# Interface mutations in a minibinder against a copper A binding domain

The target was the cytochrome oxidase subunit II copper A binding domain-containing protein.

Target sequence: MRALIAHNPKRRLALRQMTVLAAGAALACVAHGEGPTVIRVHARKFTFTPDKITLKRGVPVVFELTGQDILMGFSIPDFNVRADVVPGQTVRLALTPDKTGTFDFLCDIFCGSGHETMNGTLTVT

Starting binder sequence: GREELKRLIRRLRREDPDARELFDHVVRGAGTPEYEKNLRDFRYFLLFQPETRDAAEEQTEEEFREIVDEIAAQ

Predicted complex (target, then binder):
């Protein structure tokens, strides 16, 4: 029996946006709206490209994350969001920033000796 | 199995500079507040490698820790 191991083997089962959880209104806005702005970020050892991103408060975006080398992370701690950056996949991370300022985004999975400097700047106006 | 994962980790430490650096980072951090995160990061690396994914998935997080600790003690 593989119940614990299986909790992420099929992303389609875990990706139950169609189940319309209690937060269905937020998902419906993404599904019905003027498609959110897509921001493509590429991670490789040990940089994000781009490493400077400007957003507008209240305007939803989707980060499309790609990676080149090994499993890495993309985290924006001040907005409490993160995603894994998986080589060979495009991973999507939604954000509607609710405050203005200058914030860091960073790799939050150890990826080698340059890991501690692998970061970028998110400016929300 | 457990023994298969141990052999794979030892092989990767010899042959894959990334795996070696990640494993060494776990070992250097033993006894620090970061140990559990470093261990989870190494486990994630193995889960996203085709050759180690199945063997790593078979282990619980606790079993994985025991395997890494055993290899590090040798």
């Amino acid at each position: 029996m593989r119940a614990l191991i299986a909790h992420n083997p099929k992303r389609r089962l875990a990706l139950r946006q169609m189940t319309v959880l209690a937060a269905g209104a937020a998902l419906a806005c993404v599904a019905h709206g003027e498609g959110p702005t897509v921001i493509r970020v590429h991670a490789r050892k040990f940089t994000f490209t781009p490493d400077k991103i400007t957003l507008k408060r209240g305007v939803p975006v989707v980060f499309e994350l790609t990676g080149q080398d090994i499993l890495m992370g993309f985290s924006i701690p001040d907005f409490n969001v993160r995603a894994d950056v998986v080589p060979g996949q495009t991973v999507r991370l939604a954000l509607t920033p609710d405050k203005t300022g200058t914030f860091d985004f960073l790799c939050d999975i150890f990826c080698g000796s340059g890991h501690e400097t692998m970061n970028g700047t998110l400016t929300v106006t | 199995g457990r023994e298969e994962l141990k052999r794979l980790i030892r092989r990767l430490r010899r042959e894959d500079p990334d795996a070696r650096e990640l494993f060494d980072h776990v070992v250097r951090g033993a006894g620090t507040p970061e140990y559990e995160k470093n261990l989870r990061d190494f486990r994630y690396f193995l889960l996203f490698q085709p050759e180690t994914r199945d063997a790593a998935e078979e282990q619980t997080e606790e079993e994985f820790r025991e395997i890494v600790d055993e290899i590090a003690a040798q």

All structures and changes in binding described here came from prediction, not measurement.

## Step 1: Leu22→Phe and Phe48→Val

In the starting binder, Leu22 on helix 2 rested against target Phe110, and Phe48 on helix 3 against target Leu71 and Val86. With Leu22→Phe and Phe48→Val, predicted affinity rose, and both mutations were kept. Phe22 reached target Ile109 as well as Phe110, whereas Val48 touched only Val86, and binder Asp41 lost its hydrogen bond to the Phe110 backbone. The added hydrophobic contact at position 22 may have outweighed these losses.

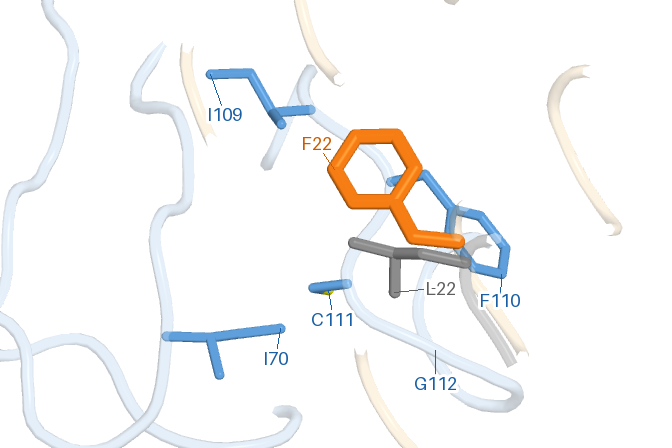
Leu22→Phe, with the old side chain in gray, the new in orange, and target residues including Ile109 and Phe110 in blue. The close-ups each come from a single predicted structure, whose polar contacts are dashed; a bond that most other predictions lack is treated as absent in the text.

## Step 2: Phe22→Tyr and Asp41→Asn

Phe22→Tyr added a hydroxyl to the ring against target Ile109 and Phe110, while Asp41→Asn neutralized another residue touching Ile109. The variant was predicted to bind far worse than the best design so far. It could not be placed reliably on the target, leaving the cause unresolved.

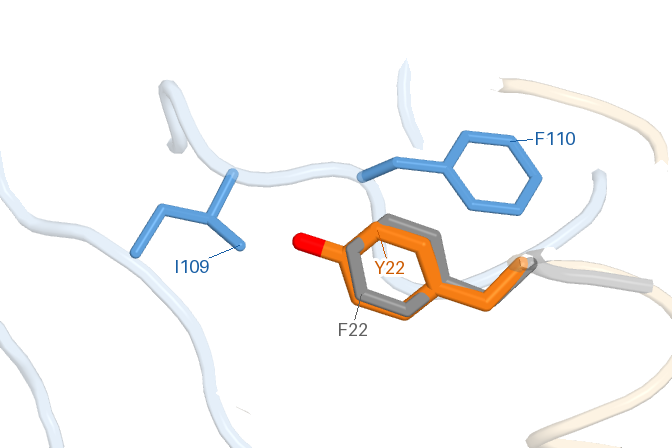
Phe22→Tyr beside target Ile109 and Phe110.

## Step 3: Lys6→Arg and Glu21→Arg

Binder Lys6, on helix 1, had no stable target contact, while Glu21 touched target Phe110 and Gly112 and hydrogen-bonded to the Ser113 backbone. Changing both to arginine lowered predicted affinity. Arg6 stayed uninvolved, but Arg21 lost the glutamate's contacts and lay near target Lys45, probably adding charge repulsion.

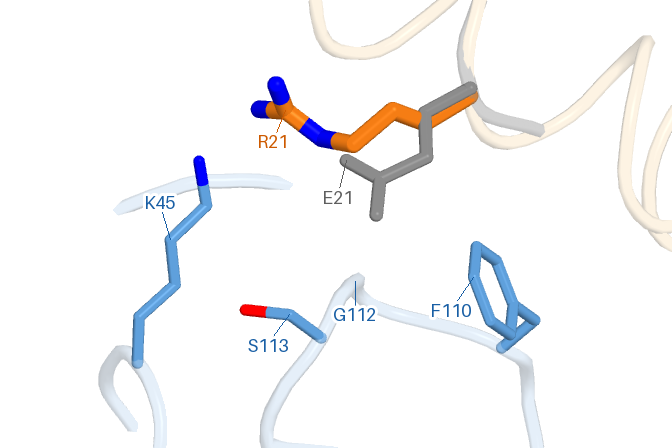
Glu21→Arg with target Lys45, Phe110, Gly112 and Ser113.

## Step 4: Asp18→Tyr and Phe22→Val

Asp18→Tyr replaced a residue that formed a salt bridge with target Lys45 and touched Ile70, and Phe22→Val shortened the side chain against target Ile109 and Phe110. Predicted affinity fell sharply, and no dependable complex emerged. Losing either the charge or the ring could have been responsible.

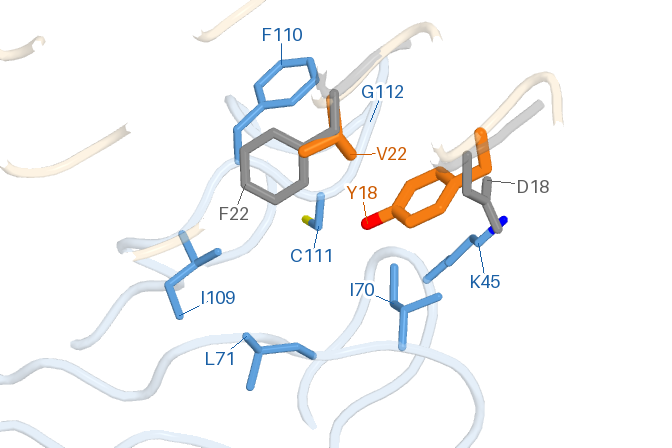
Asp18→Tyr and Phe22→Val near target Lys45, Ile70, Ile109 and Phe110.

## Step 5: Phe22→Met and Phe45→Trp

Phe22→Met exchanged the ring against target Ile109 and Phe110 for a flexible chain, and Phe45→Trp enlarged a helix 3 residue that only grazed target Leu71. The pair was predicted to bind much worse. The binder's placement was too uncertain to show why.

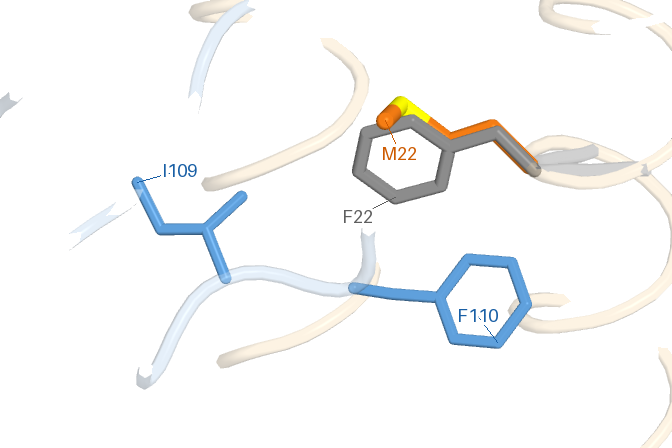
Phe22→Met, overlaid on the earlier design's pose, with target Ile109 and Phe110.

## Step 6: Phe22→Met and His25→Tyr

Phe22→Met was next paired with His25→Tyr. Both original residues touched target Phe110, and Phe22 also met Ile109. A large predicted loss followed, with no trustworthy arrangement from which to read new contacts.

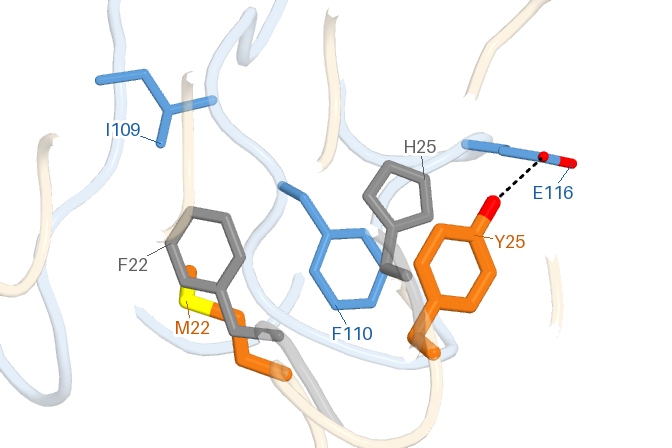
Phe22→Met and His25→Tyr with target Ile109, Phe110 and Glu116.

## Step 7: Phe22→Asp and Asp41→Glu

Phe22→Asp put a carboxylate where the ring had met target Ile109 and Phe110, and Asp41→Glu lengthened the acid touching Ile109. Predicted binding was far weaker. No reliable pose emerged, although burying a charge against hydrophobic residues would plausibly be costly.

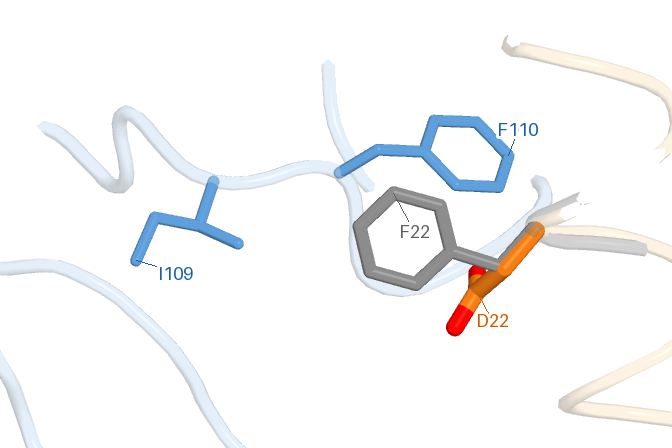
Phe22→Asp, overlaid on the earlier design's pose, beside target Ile109 and Phe110.

## Step 8: Glu21→Lys and Phe22→Tyr

Glu21→Lys reversed the charge of the residue bonded to the target's Ser113 backbone, while Phe22→Tyr made the ring against Ile109 and Phe110 more polar. Predicted affinity dropped steeply, and the binding geometry was uncertain. Repulsion from target Lys45, as suspected in step 3, or a poorly accommodated hydroxyl may have contributed.

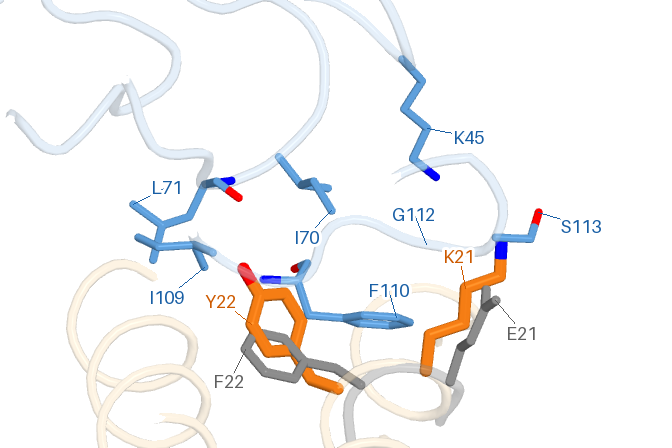
Glu21→Lys and Phe22→Tyr, overlaid on the earlier design's pose, with target Lys45, Ile109, Phe110 and Ser113.

## Step 9: Tyr44→Lys and Val48→Ile

On binder helix 3, Tyr44 lay against target Leu71 and Asp84, and Val48 against target Val86. With Tyr44→Lys and Val48→Ile, the variant was predicted to bind far better and became the best design so far. Lys44 formed a salt bridge with Asp84 on a target strand, despite the like charge of target Arg82 nearby. The longer Ile48 reached Leu71 as well as Val86. Charge pairing and fuller hydrophobic packing may both have helped, but their effects were not separated.

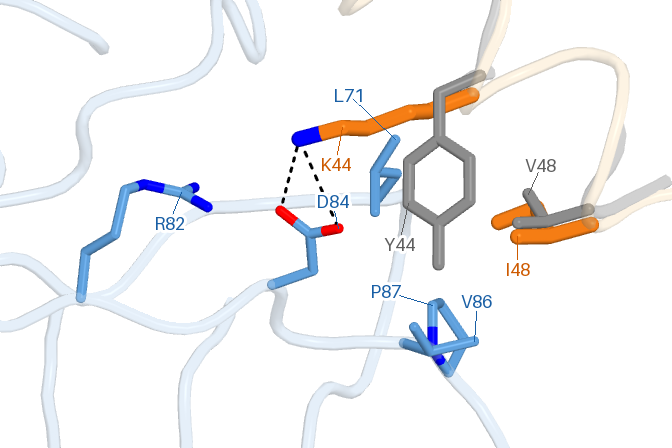
Tyr44→Lys and Val48→Ile with target Leu71, Arg82, Asp84 and Val86.

## Step 10: Asp18→Asn and Ile48→Glu

Asp18→Asn neutralized the partner of target Lys45, and Ile48→Glu charged the position touching target Leu71 and Val86. Predicted affinity fell far below that of the step 9 design. The complex could not be modelled confidently, but glutamate seemed ill suited to those nonpolar neighbours.

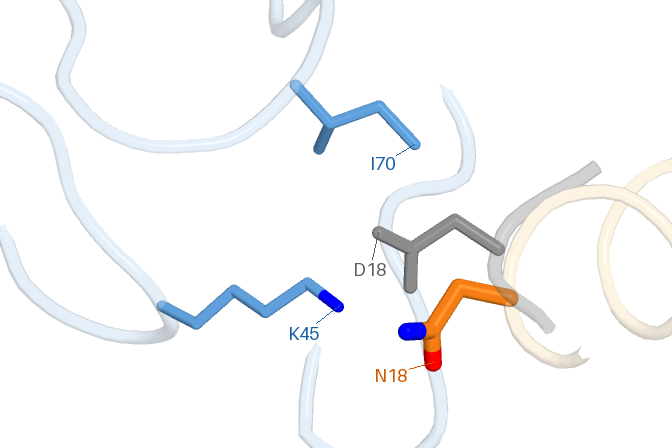
Asp18→Asn, overlaid on the earlier design's pose, with target Lys45 and Ile70.

## Step 11: Pro17→Glu and Phe22→Met

Pro17→Glu altered a residue with no lasting target contact, and Phe22→Met removed the ring against target Ile109 and Phe110. This variant was predicted to bind worse. Glu17 found no steady partner, Met22 only brushed those target residues, and binder Phe45 lost its packing against target Leu71. Looser hydrophobic contact was the likely cause, though replacing proline might also have affected the backbone.

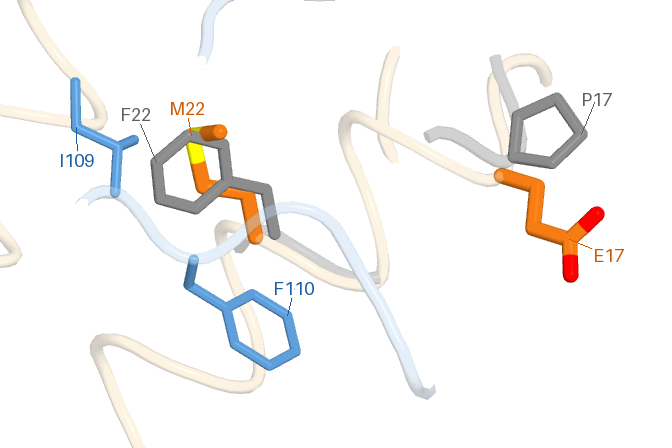
Pro17→Glu and Phe22→Met, shown with target Ile109 and Phe110.

## Step 12: Lys37→Asn and Phe45→Ile

In the best design so far, Lys37 hydrogen-bonded to the backbone of target Asp108, and Phe45 rested against target Ile70 and Leu71. Lys37→Asn with Phe45→Ile greatly reduced predicted affinity. The binder shifted: Asn37 lost the bond, Ile45 retained only Leu71, and Lys44 gained contact with Leu71. Both replacements may have lacked the necessary reach.

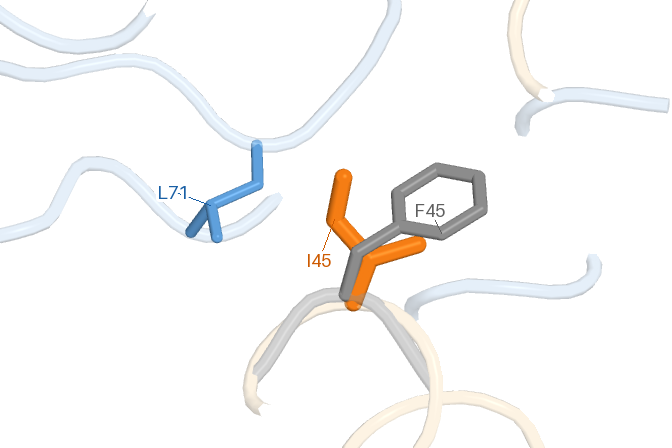
Phe45→Ile beside target Leu71, with the old binder overlaid on the new pose.

## Step 13: Asp41→Glu and Phe45→Tyr

Asp41→Glu extended the side chain touching target Ile109, and Phe45→Tyr added a hydroxyl to the ring against target Ile70 and Leu71. The result was predicted to bind far worse. Both residues kept their partners and binder Lys44 gained Leu71, so the contacts did not explain the loss.

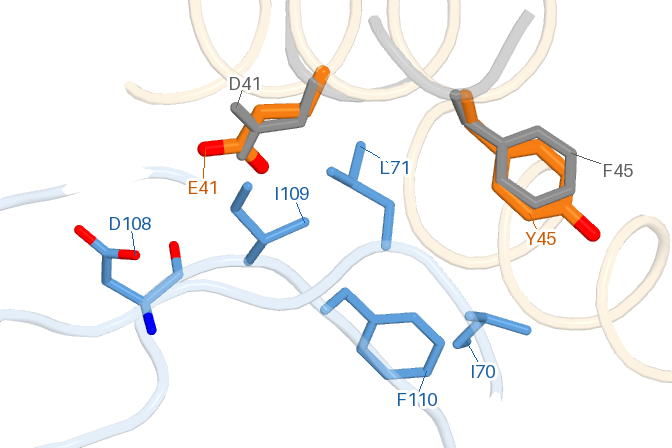
Asp41→Glu and Phe45→Tyr with target Ile70, Leu71 and Ile109.

## Step 14: Glu21→Leu and Lys37→Arg

Glu21→Leu and Lys37→Arg replaced the residues hydrogen-bonded to the target backbone at Ser113 and Asp108, respectively. Predicted affinity fell. Neither bond survived, with Leu21 only skimming target Phe110 and Arg37 making no stable contact. Leucine's side chain cannot hydrogen-bond, and positive charge alone was apparently insufficient to hold the contact at position 37.

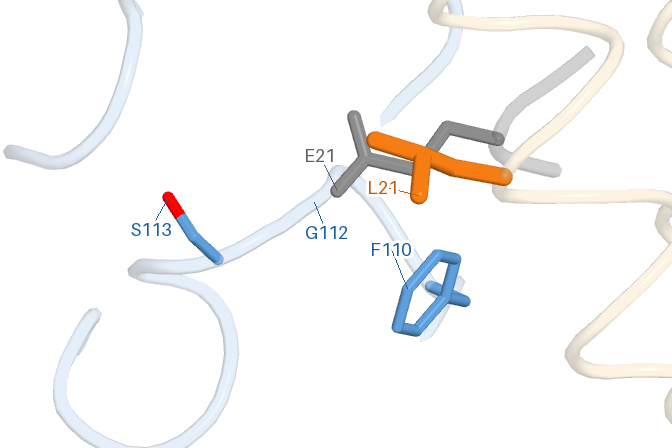
Glu21→Leu near target Phe110, Gly112 and Ser113.

## Step 15: Glu21→Phe and Phe45→Leu

Glu21→Phe introduced a ring where glutamate had met target Phe110 and Ser113, while Phe45→Leu removed the one against target Ile70 and Leu71. Predicted binding weakened greatly. In a shifted pose, Phe21 touched target Phe110, Gly112 and Ser113 without the hydrogen bond, Leu45 kept its partners, and Lys44 gained Leu71. The added contacts seemingly could not offset the lost bond or the smaller residue at position 45.

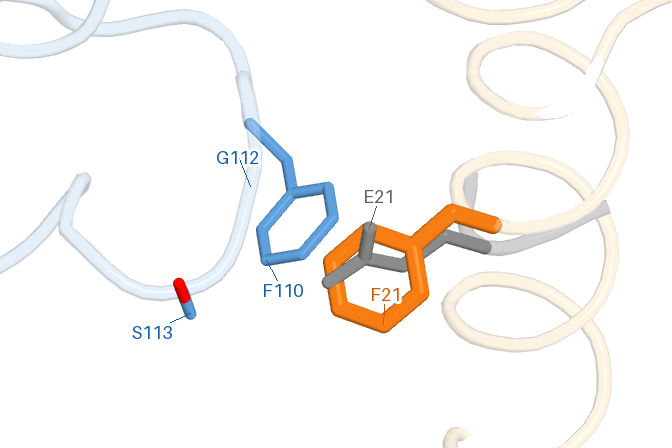
Glu21→Phe with target Phe110, Gly112 and Ser113.

## Step 16: Lys44→Trp and Phe45→Leu

Lys44→Trp replaced the salt-bridge partner of target Asp84, and Phe45→Leu again altered the residue against target Ile70 and Leu71. The variant was predicted to bind much worse, and the binder moved. Trp44 touched Leu71 and hydrogen-bonded to Asp84, probably a poor substitute for the charge pair. Leu45 kept its neighbours but may have shared responsibility.

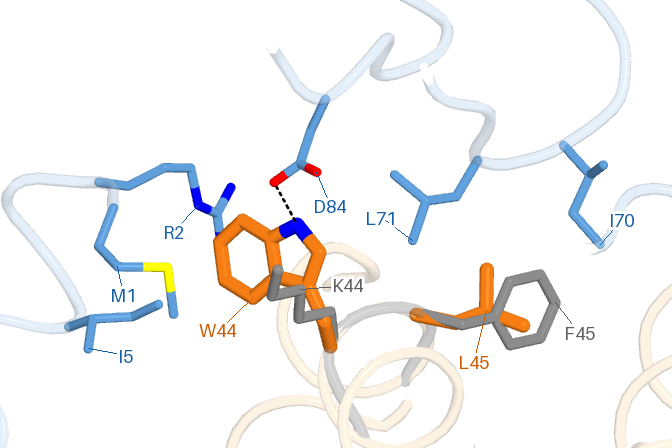
Lys44→Trp and Phe45→Leu with target Ile70, Leu71 and Asp84, the old binder overlaid on the new pose.

## Step 17: Asp18→Asn and His25→Tyr

Asp18→Asn changed the residue contacting target Lys45 and Ile70, and His25→Tyr changed a ring against target Phe110. Predicted affinity was essentially unchanged, and the step 9 design was retained. Asn18 hydrogen-bonded to Lys45 and still touched Ile70, while Tyr25 kept Phe110. This tolerance suggested that Met22 and Glu48 had been the greater liabilities in steps 6 and 10, respectively.

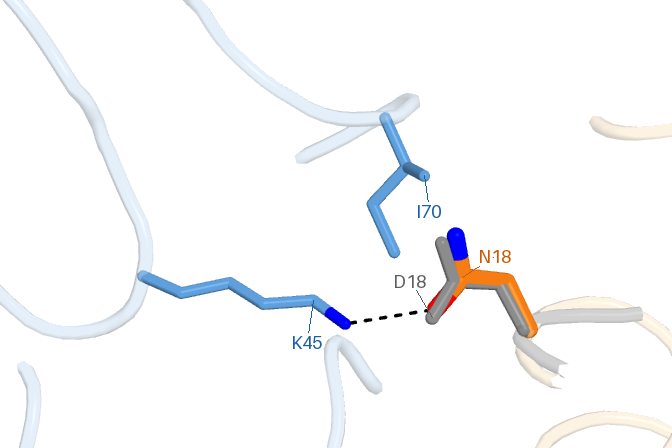
Asp18→Asn beside target Lys45 and Ile70.

## Step 18: Asp41→Met and Phe45→Val

Asp41→Met removed the charge beside target Ile109, and Phe45→Val shrank the residue against target Ile70 and Leu71. There was a large fall in predicted affinity. The binder had no well-defined placement, so neither mutation could be singled out.

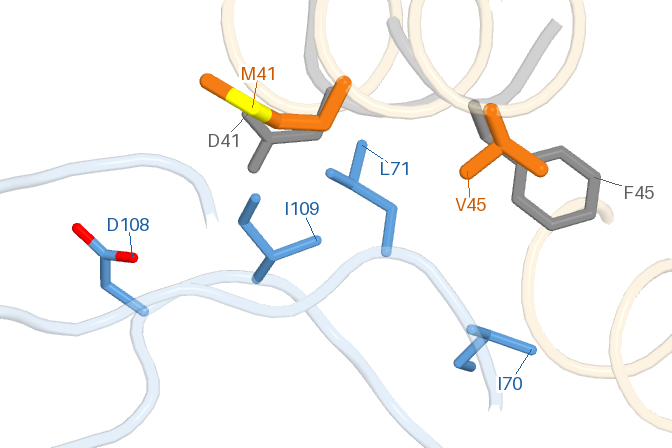
Asp41→Met and Phe45→Val with target Ile70, Leu71, Asp108 and Ile109.

## Step 19: His25→Ala and Phe45→Val

His25→Ala removed a ring touching target Phe110, and Phe45→Val removed the one against target Ile70 and Leu71. The pair was predicted to bind far worse. Both smaller residues kept their partners, though presumably covering less surface. Binder Glu21 gained a salt bridge to target Lys45 and a hydrogen bond to Ser113, while binder Asp18 came near the like charge of target Asp69, a possible further penalty.

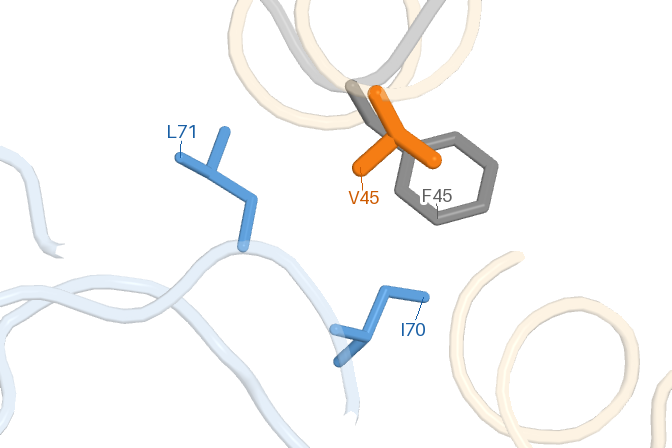
Phe45→Val beside target Ile70 and Leu71.

## The best design and what the predictions favored

The best design overall came from step 9. It differed from the start by Leu22→Phe, Tyr44→Lys and Phe48→Ile, and was predicted to bind far better, with a confidently modelled interface.

Final binder sequence: GREELKRLIRRLRREDPDAREFFDHVVRGAGTPEYEKNLRDFRKFLLIQPETRDAAEEQTEEEFREIVDEIAAQ

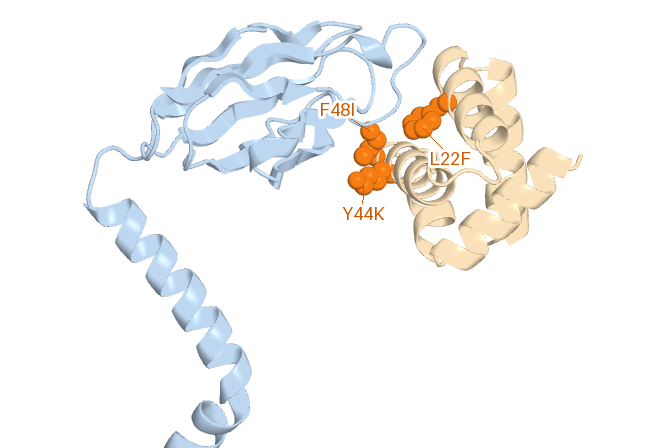
The final complex, with the target in pale blue, the binder in pale orange, and side chains differing from the start as orange spheres.

The predictions favored hydrophobic side chains from binder helices 2 and 3 against the target's loops: phenylalanine at position 22 for Ile109 and Phe110, phenylalanine at 45 for Ile70 and Leu71, and isoleucine at 48 for Leu71 and Val86. Around these, they favored binder Lys44 paired with target Asp84, binder Glu21 and Lys37 bonded to the target backbone, and binder Asp41 beside target Ile109. Position 18 accepted aspartate or asparagine opposite target Lys45, and position 25 histidine or tyrosine against target Phe110.

Because mutations came in pairs, individual preferences remained inferences. With that caution, the predictions argued against replacing Phe22 or Phe45, even with tyrosine, and against acids at 22 or 48, positive charge at 21, substitutions at 41, or giving up the polar contacts at 21, 37 and 44.